Engineer: The target is a RidA family protein from Hyphomicrobiales.

Target sequence: MSSQIPCSPARWAGDLLNVAGQLGTAKGRGLVIADGDGRESQVTAQTRQALKNVLDIVEANGLTAADVVKTTVYLVKWADYDAMHAEYTKIFPSSSDDNPPARMTMAVHELWNNALVEIDCWAYRNNKA

Starting binder: NDDDFDDFESVTVYRARDKSGNIVYIVIARAKDGEKYLLGIYDEKGERKFTDYSYDDYEFLPN

The two are predicted to dock like this:
């Protein structure tokens, strides 16, 4: 249970929604584990879950993936980039009519809860199209 | 009451060796939908470890 962390899942700043970093943890269950062997499968599963968690928060605030304007992806090893990116582009494809979010990707020393990937974002409430 | 336990079908503790040669205990739950979750990794003293998880980083040991 990580509900004791003093951290809002998201906060509004004017029309911008800041979404706190999400790990590949399923609510009430733990860090997801892929059926396949090896690190690539775990990065894939955790990225999929982290993206789901981000979008669940975005949607709980009345927005959609199309409203996401910025993402930051944190990896513990740069070698995980391709597995992460493959899942990322299922949500934010480069061929979308909407421009994909600005993105920063970086490698960090460690992430919480044994995680391999963390993702945060900003979304924008566009009142005028 | 069995309702509180419907989320996990099983919980298994695996004994393993990390990259540094240390013995760790990896706790994995399997939900009824077939999905698996890491609940935690613990050292021989029972303290929670927060290092990253990857099958490649651990040698699973026989019981």
């Amino acid at each position: 249970m990580s509900s004791q962390i003093p951290c809002s899942p998201a906060r509004w700043a004017g029309d911008l929604l800041n979404v706190a970093g999400q790990l590949g943890t399923a609510k009430g269950r733990g860090l997801v584990i892929a059926d396949g062997d090896g690190r690539e499968s775990q990065v894939t599963a955790q990225t999929r879950q982290a993206l789901k968690n981000v979008l669940d928060i975005v949607e709980a605030n009345g927005l959609t993936a199309a409203d996401v304007v910025k993402t930051t992806v944190y990896l513990v090893k740069w070698a995980d980039y391709d597995a992460m990116h493959a899942e990322y582009t299922k949500i934010f494809p480069s061929s979308s009519d909407d421009n994909p979010p600005a993105r920063m990707t970086m490698a960090v020393h460690e992430l919480w809860n044994n995680a391999l990937v963390e993702i945060d974002c900003w979304a924008y409430r566009n009142n005028k199209a | 009451n069995d309702d509180d336990f419907d989320d996990f079908e099983s919980v298994t503790v695996y004994r393993a060796r990390d990259k540094s040669g240390n013995i760790v205990y990896i706790v994995i739950a399997r939900a009824k939908d077939g999905e698996k979750y890491l609940l935690g990794i613990y050292d021989e003293k029972g303290e929670r470890k927060f290092t990253d998880y990857s099958y490649d980083d651990y040698e699973f040991l026989p019981n």

Analyst: Every structure and binding outcome here is computed rather than measured.

Engineer: The first design changes the binder's Leu39 to Tyr and Asp52 to Trp. Leu39 grazes target Arg29; Asp52 forms a salt bridge with target Arg39 and rests against Val76 and Leu116. Does it bind better?

Analyst: No, it is predicted to bind worse. No reliable pose emerges, though added bulk at either position could be responsible.

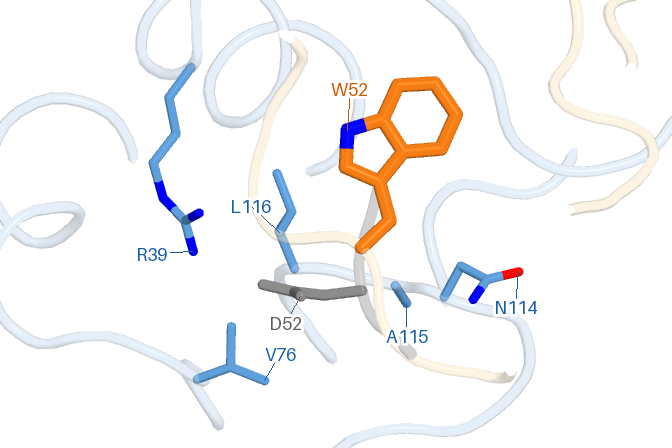
Asp52 to Trp, with the old side chain gray, the new one orange, and target residues including Arg39, Val76 and Leu116 blue. In every panel, a dashed line is a polar contact in that particular model; some don't hold up in repeat predictions, and the text doesn't count them.

Engineer: Binder Tyr37 lies against target Ala26 and Arg29 through Val32, hydrogen bonding to Arg29. Rate Tyr37 to Arg.

Analyst: Harmful, the predictions suggest. The pose is uncertain, but arginine plausibly sacrifices ring packing while bringing positive charge near target Arg29.

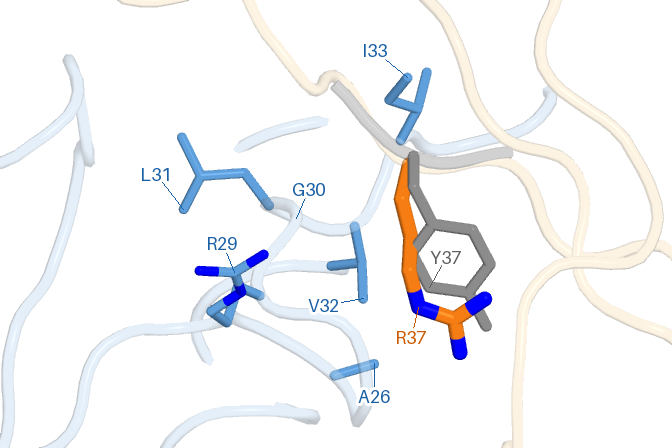
Tyr37 to Arg beside target Ala26 and Arg29 through Ile33.

Engineer: Binder Phe8 leans on target Arg29, which Asp33 only brushes. What would you expect from Phe8 to Tyr with Asp33 to Ser?

Analyst: Probably no change in predicted binding, so the start remains the incumbent. Tyr8 keeps the packing and hydrogen bonds to target Gly30's backbone. Ser33 has no lasting contact, and binder Arg48 loses its bond to target Asn114, so gains and losses may cancel.

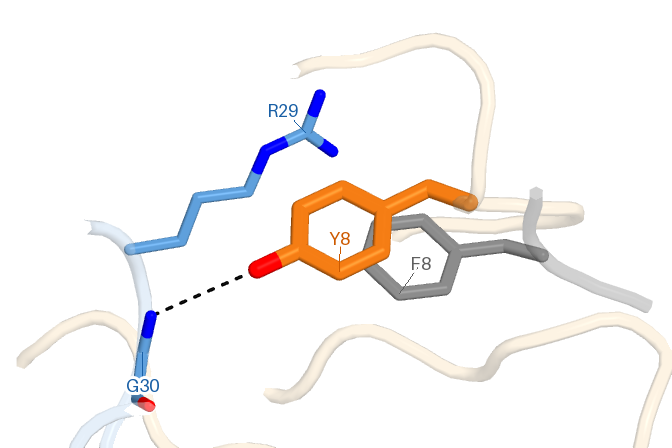
Phe8 to Tyr beside target Arg29 and Gly30.

Engineer: Imagine only Leu39 to Tyr, where the binder grazes target Arg29. How would affinity compare?

Analyst: Far lower than the incumbent's, as modelled, with no dependable pose. Leucine's slight contact doesn't explain so large a loss.

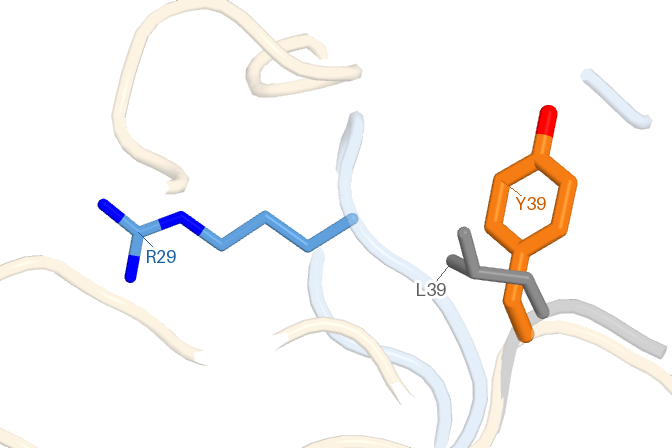
Leu39 to Tyr, overlaid on the earlier pose, near target Arg29.

Engineer: Binder Lys36 packs against target Ile33, and their backbones hydrogen bond. Is Lys36 to Ile, plus Phe8 to Tyr beside target Arg29, likely to strengthen binding?

Analyst: No, it is predicted to weaken it, leaving the pose unresolved. Tyr8 seemed tolerated earlier, so suspicion falls on Ile36.

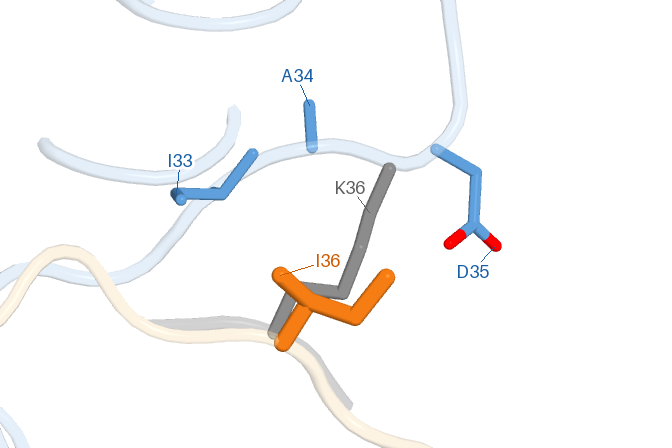
Lys36 to Ile beside target Ile33, Ala34 and Asp35.

Engineer: Does the binder do better with Asp52 to Ile alone, replacing the salt bridge partner of target Arg39?

Analyst: No, computed binding is worse. Without a trustworthy pose, I can only infer that a bulky, branched side chain fits poorly and cannot repay the lost bridge.

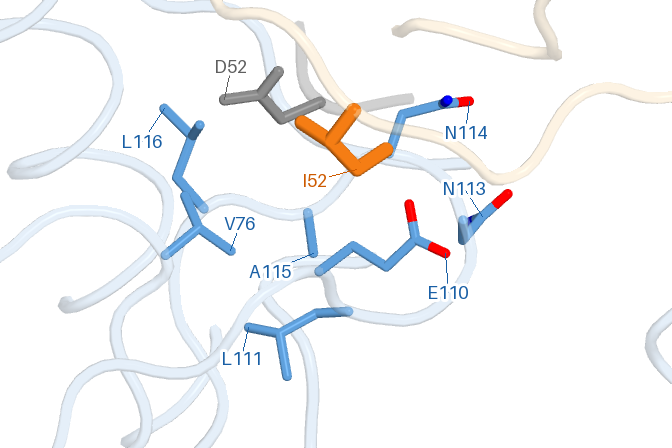
Asp52 to Ile near target Val76, Asn114 and Leu116.

Engineer: Binder Asp4 has no stable target contact, and Ala31 skims target Arg29. Rate Asp4 to Leu with Ala31 to Thr.

Analyst: Most likely beneficial, by prediction, and this becomes the incumbent. Leu4 brushes target Gly28, and Thr31 still skims Arg29. Binder Asp7 and Glu35 gain salt bridges with that arginine, so the benefit may be indirect, and neither mutation can claim it alone.

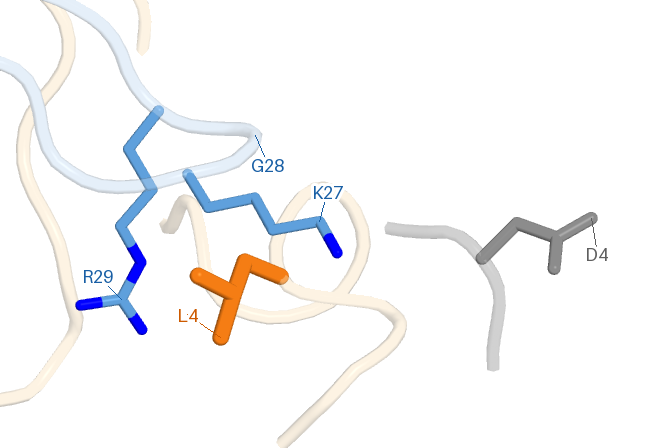
Asp4 to Leu near target Gly28 and Arg29, with the old binder overlaid on the new pose.

Engineer: Binder Lys36 pairs with target Ile33, while Asp56 lightly touches target Gly38 and Arg39. What should Lys36 to Glu with Asp56 to Lys do to binding?

Analyst: I expect them to weaken it greatly. No convincing pose appears. Either charge reversal could hurt, with Glu36 near target Asp35 and Lys56 near target Arg39.

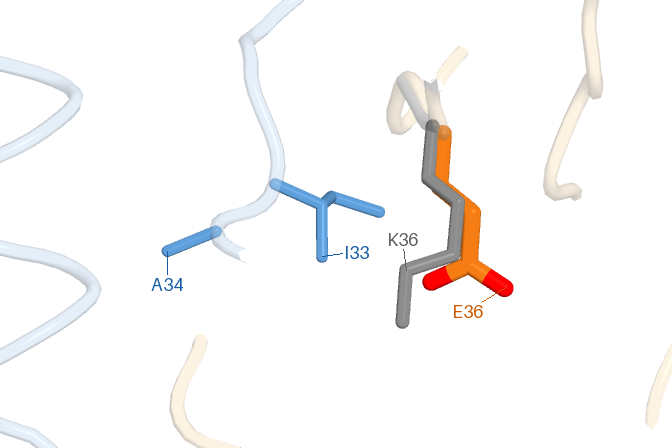
Lys36 to Glu beside target Ile33 and Ala34.

Engineer: Binder Arg48 hydrogen bonds to target Asn113 and Asn114, and Asp52 still bridges to target Arg39. Imagine Arg48 to Val with Asp52 to Glu. How does affinity compare?

Analyst: Predicted affinity is much lower, and the pose is unsettled. Valine cannot make arginine's side-chain bonds, and glutamate may be too long, but the effects are inseparable.

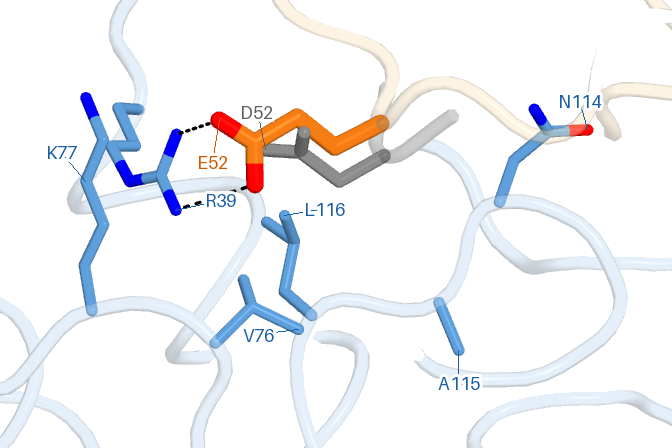
Asp52 to Glu near target Arg39, Val76 and Leu116.

Engineer: Binder Phe50 sits against target Trp112. Is Phe50 to His likely to strengthen binding?

Analyst: Yes, that is the prediction, and His50 is carried forward. It packs against and hydrogen bonds to target Trp112 and Asn113, adding backbone bonds with Asn113 and Asn114. A compact polar ring apparently suits this asparagine-bearing loop. Neighboring contacts shift too, and binder Asp52 loses its bridge to target Arg39.

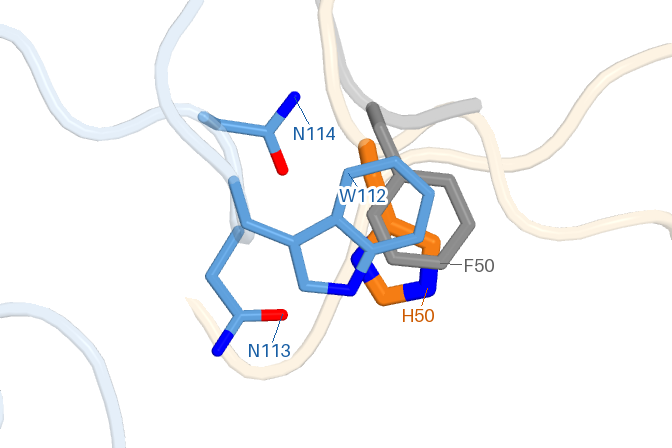
Phe50 to His beside target Trp112, Asn113 and Asn114.

Engineer: With binder His50 holding that loop and Lys36 against target Ile33, is binding better after Lys36 to Arg and His50 to Trp?

Analyst: No, it is modelled as worse. Arg36 keeps the Ile33 contacts and bonds to target Ala34's backbone. Trp50 touches target Trp112 and Asn113 without histidine's hydrogen bonds, which may explain the decline even though binder Asp52's salt bridge returns.

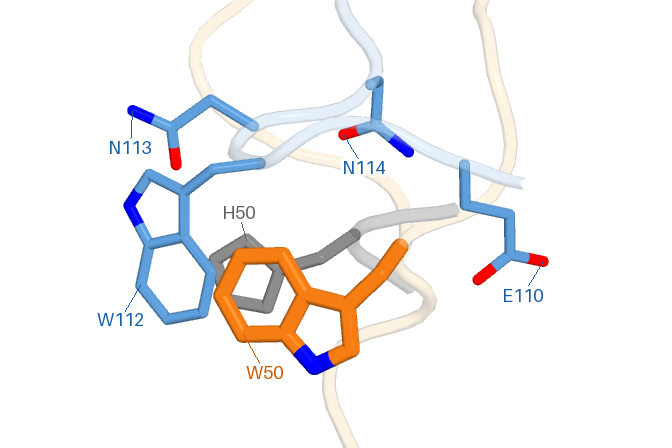
His50 to Trp near target Trp112, Asn113 and Asn114.

Engineer: Binder Tyr37 covers the target loop around Arg29. Leu38 pairs backbones with target Leu31 and nestles against Leu31, Ile33 and Asn114. Rate Tyr37 to Phe with Leu38 to Glu.

Analyst: Very harmful, according to the predictions, with no credible pose. Burying charge among hydrophobic residues is probably costly, though the missing tyrosine hydroxyl may also matter.

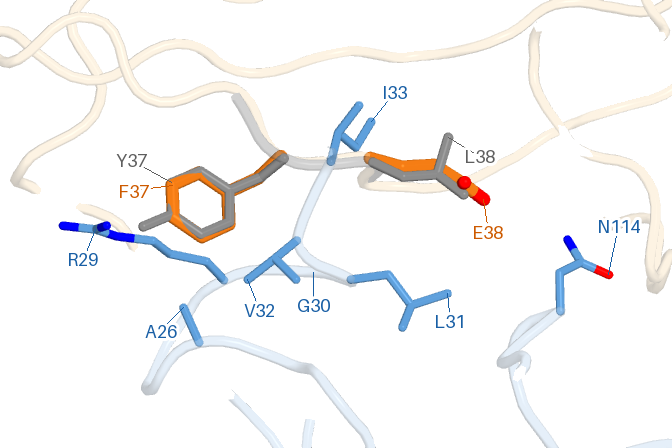
Tyr37 to Phe and Leu38 to Glu near target Arg29, Leu31 and Ile33.

Engineer: On that same binder strand, against target Ile33 and the Arg29 loop, what do you expect from Lys36 to Tyr with Tyr37 to Gln?

Analyst: Much weaker predicted binding. The placement is unclear, but glutamine probably cannot replace the ring's broad packing surface, and Tyr36 may share the blame.

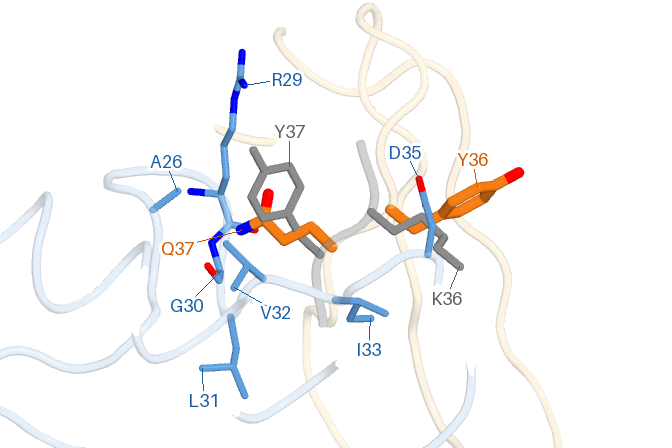
Lys36 to Tyr and Tyr37 to Gln, overlaid on the earlier pose, near target Arg29 through Ile33.

Engineer: Binder Thr51 contacts target Glu110 and Trp112. Imagine only Thr51 to Ile. How does affinity compare?

Analyst: Lower than the incumbent's, as computed. Ile51 just grazes target Glu110 and Asn114, and binder His50 loses bonds to Asn113 and Asn114. The larger, nonpolar side chain may unsettle this polar patch.

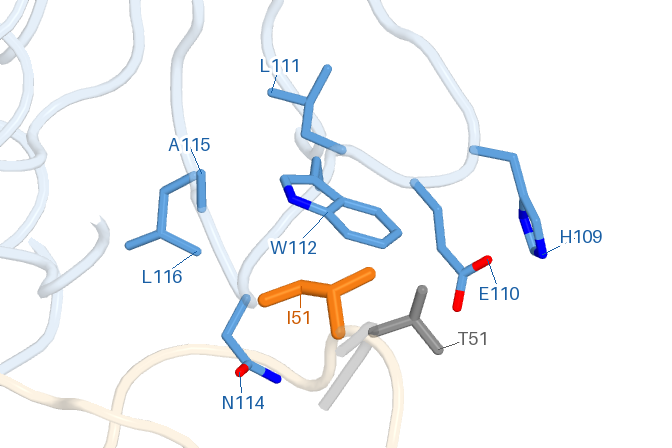
Thr51 to Ile near target Glu110, Trp112 and Asn114.

Engineer: Binder Glu35 forms a salt bridge with target Arg29, which Tyr37 also leans on. Is Glu35 to Asp with Tyr37 to Arg likely to strengthen binding?

Analyst: No, predicted binding falls sharply, with no clear pose. Arg37 was already unfavorable alone, and the shorter aspartate may struggle to reach target Arg29.

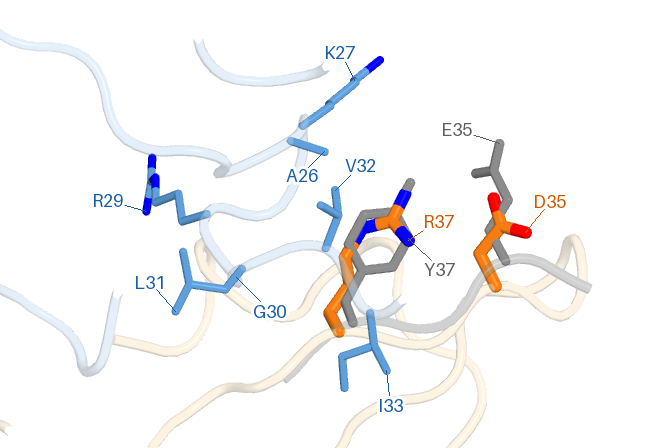
Tyr37 to Arg and Glu35 to Asp near target Ala26, Lys27 and Arg29.

Engineer: Binder Asp52 now makes only a backbone hydrogen bond to target Asn114. Does Asp52 to Ala bind better?

Analyst: Yes, it is predicted to, and becomes the incumbent. Ala52 tucks against target Leu116. Binder Thr51 gains a hydrogen bond to target Glu110, and Arg48 regains target Asn113, while His50 loses some bonds and gains another. With the salt bridge already gone, a small nonpolar residue plausibly fits better. The larger replacements were tried while that bridge existed.

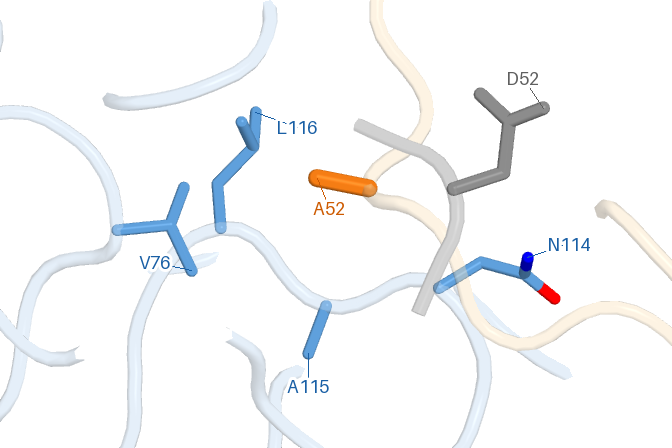
Asp52 to Ala near target Val76 and Leu116, with the old binder overlaid on the new pose.

Engineer: Binder Arg48 bonds to target Asn113 and Asn114, while Ser54 skims target Arg39, Gln42 and Leu116. Rate Arg48 to Tyr with Ser54 to Asn.

Analyst: Strongly harmful, by prediction. Asn54 packs against target Arg39, but Tyr48 keeps only the Asn114 bond, and binder His50 and Thr51 lose hydrogen bonds. Arginine may support that network, though neither mutation is tested alone.

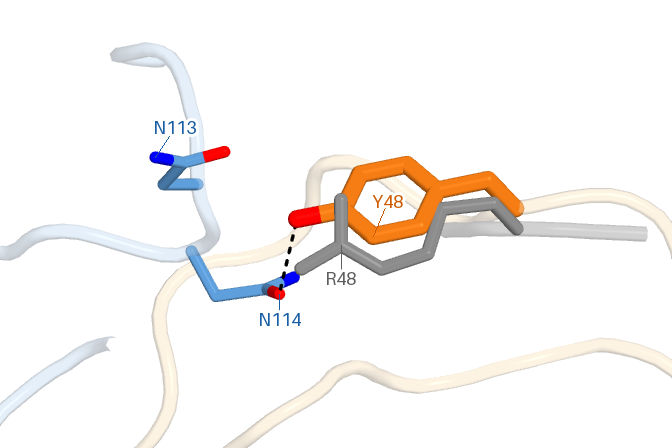
Arg48 to Tyr beside target Asn113 and Asn114.

Engineer: Binder Lys36 still pairs with target Ile33, and Tyr55 rests on target Asp37. What would you expect from Lys36 to Arg with Tyr55 to Pro?

Analyst: Stronger predicted binding, so both are kept. Arg36 retains Ile33 and again bonds to target Ala34's backbone. Pro55 meets target Asp37 and Gln42 and may stiffen its own loop. Arg36 also appeared in a losing design, so credit stays with the pair.

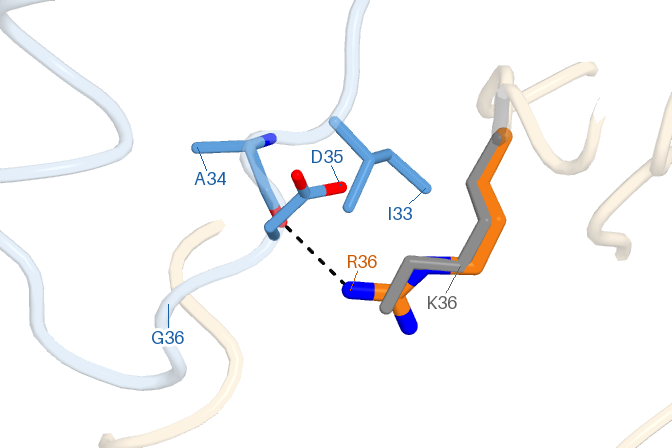
Lys36 to Arg beside target Ile33 through Gly36.

Engineer: Which design is best overall?

Analyst: That last one, predicted to bind far better than the start. It carries Asp4 to Leu, Ala31 to Thr, Lys36 to Arg, Phe50 to His, Asp52 to Ala and Tyr55 to Pro.

Final binder: NDDLFDDFESVTVYRARDKSGNIVYIVIARTKDGERYLLGIYDEKGERKHTAYSPDDYEFLPN

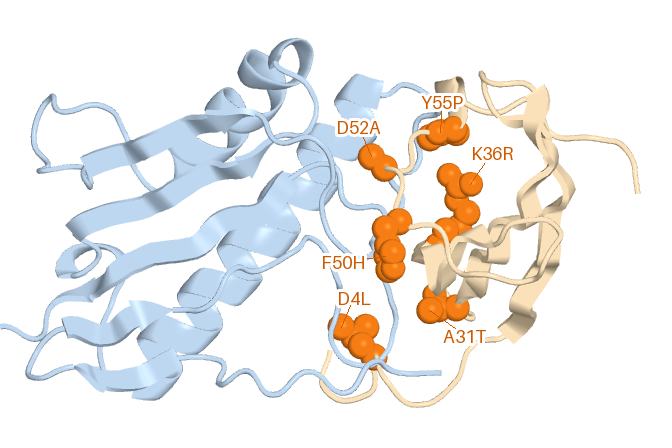
The final complex, with the target pale blue, the binder pale orange, and side chains differing from the start as orange spheres.

Engineer: What does this target want from a binder?

Analyst: The predictions favor two main anchors. One is a binder strand pairing with target Leu31 and Ile33, with arginine or lysine at 36, tyrosine at 37 and hydrophobic leucine at 38, while Glu35 meets target Arg29. The other is a binder loop along target Glu110 through Leu116, with hydrogen-bonding Arg48, compact polar His50 and Thr51, and, once His50 is present, a small alanine at 52.

They disfavor tyrosine at binder position 39, larger side chains at 51 or 52, and losing the ring at 37. Less certainly, because the mutations came in pairs, they also disfavor acids at 36 or 38, tryptophan at 50 and replacing Arg48.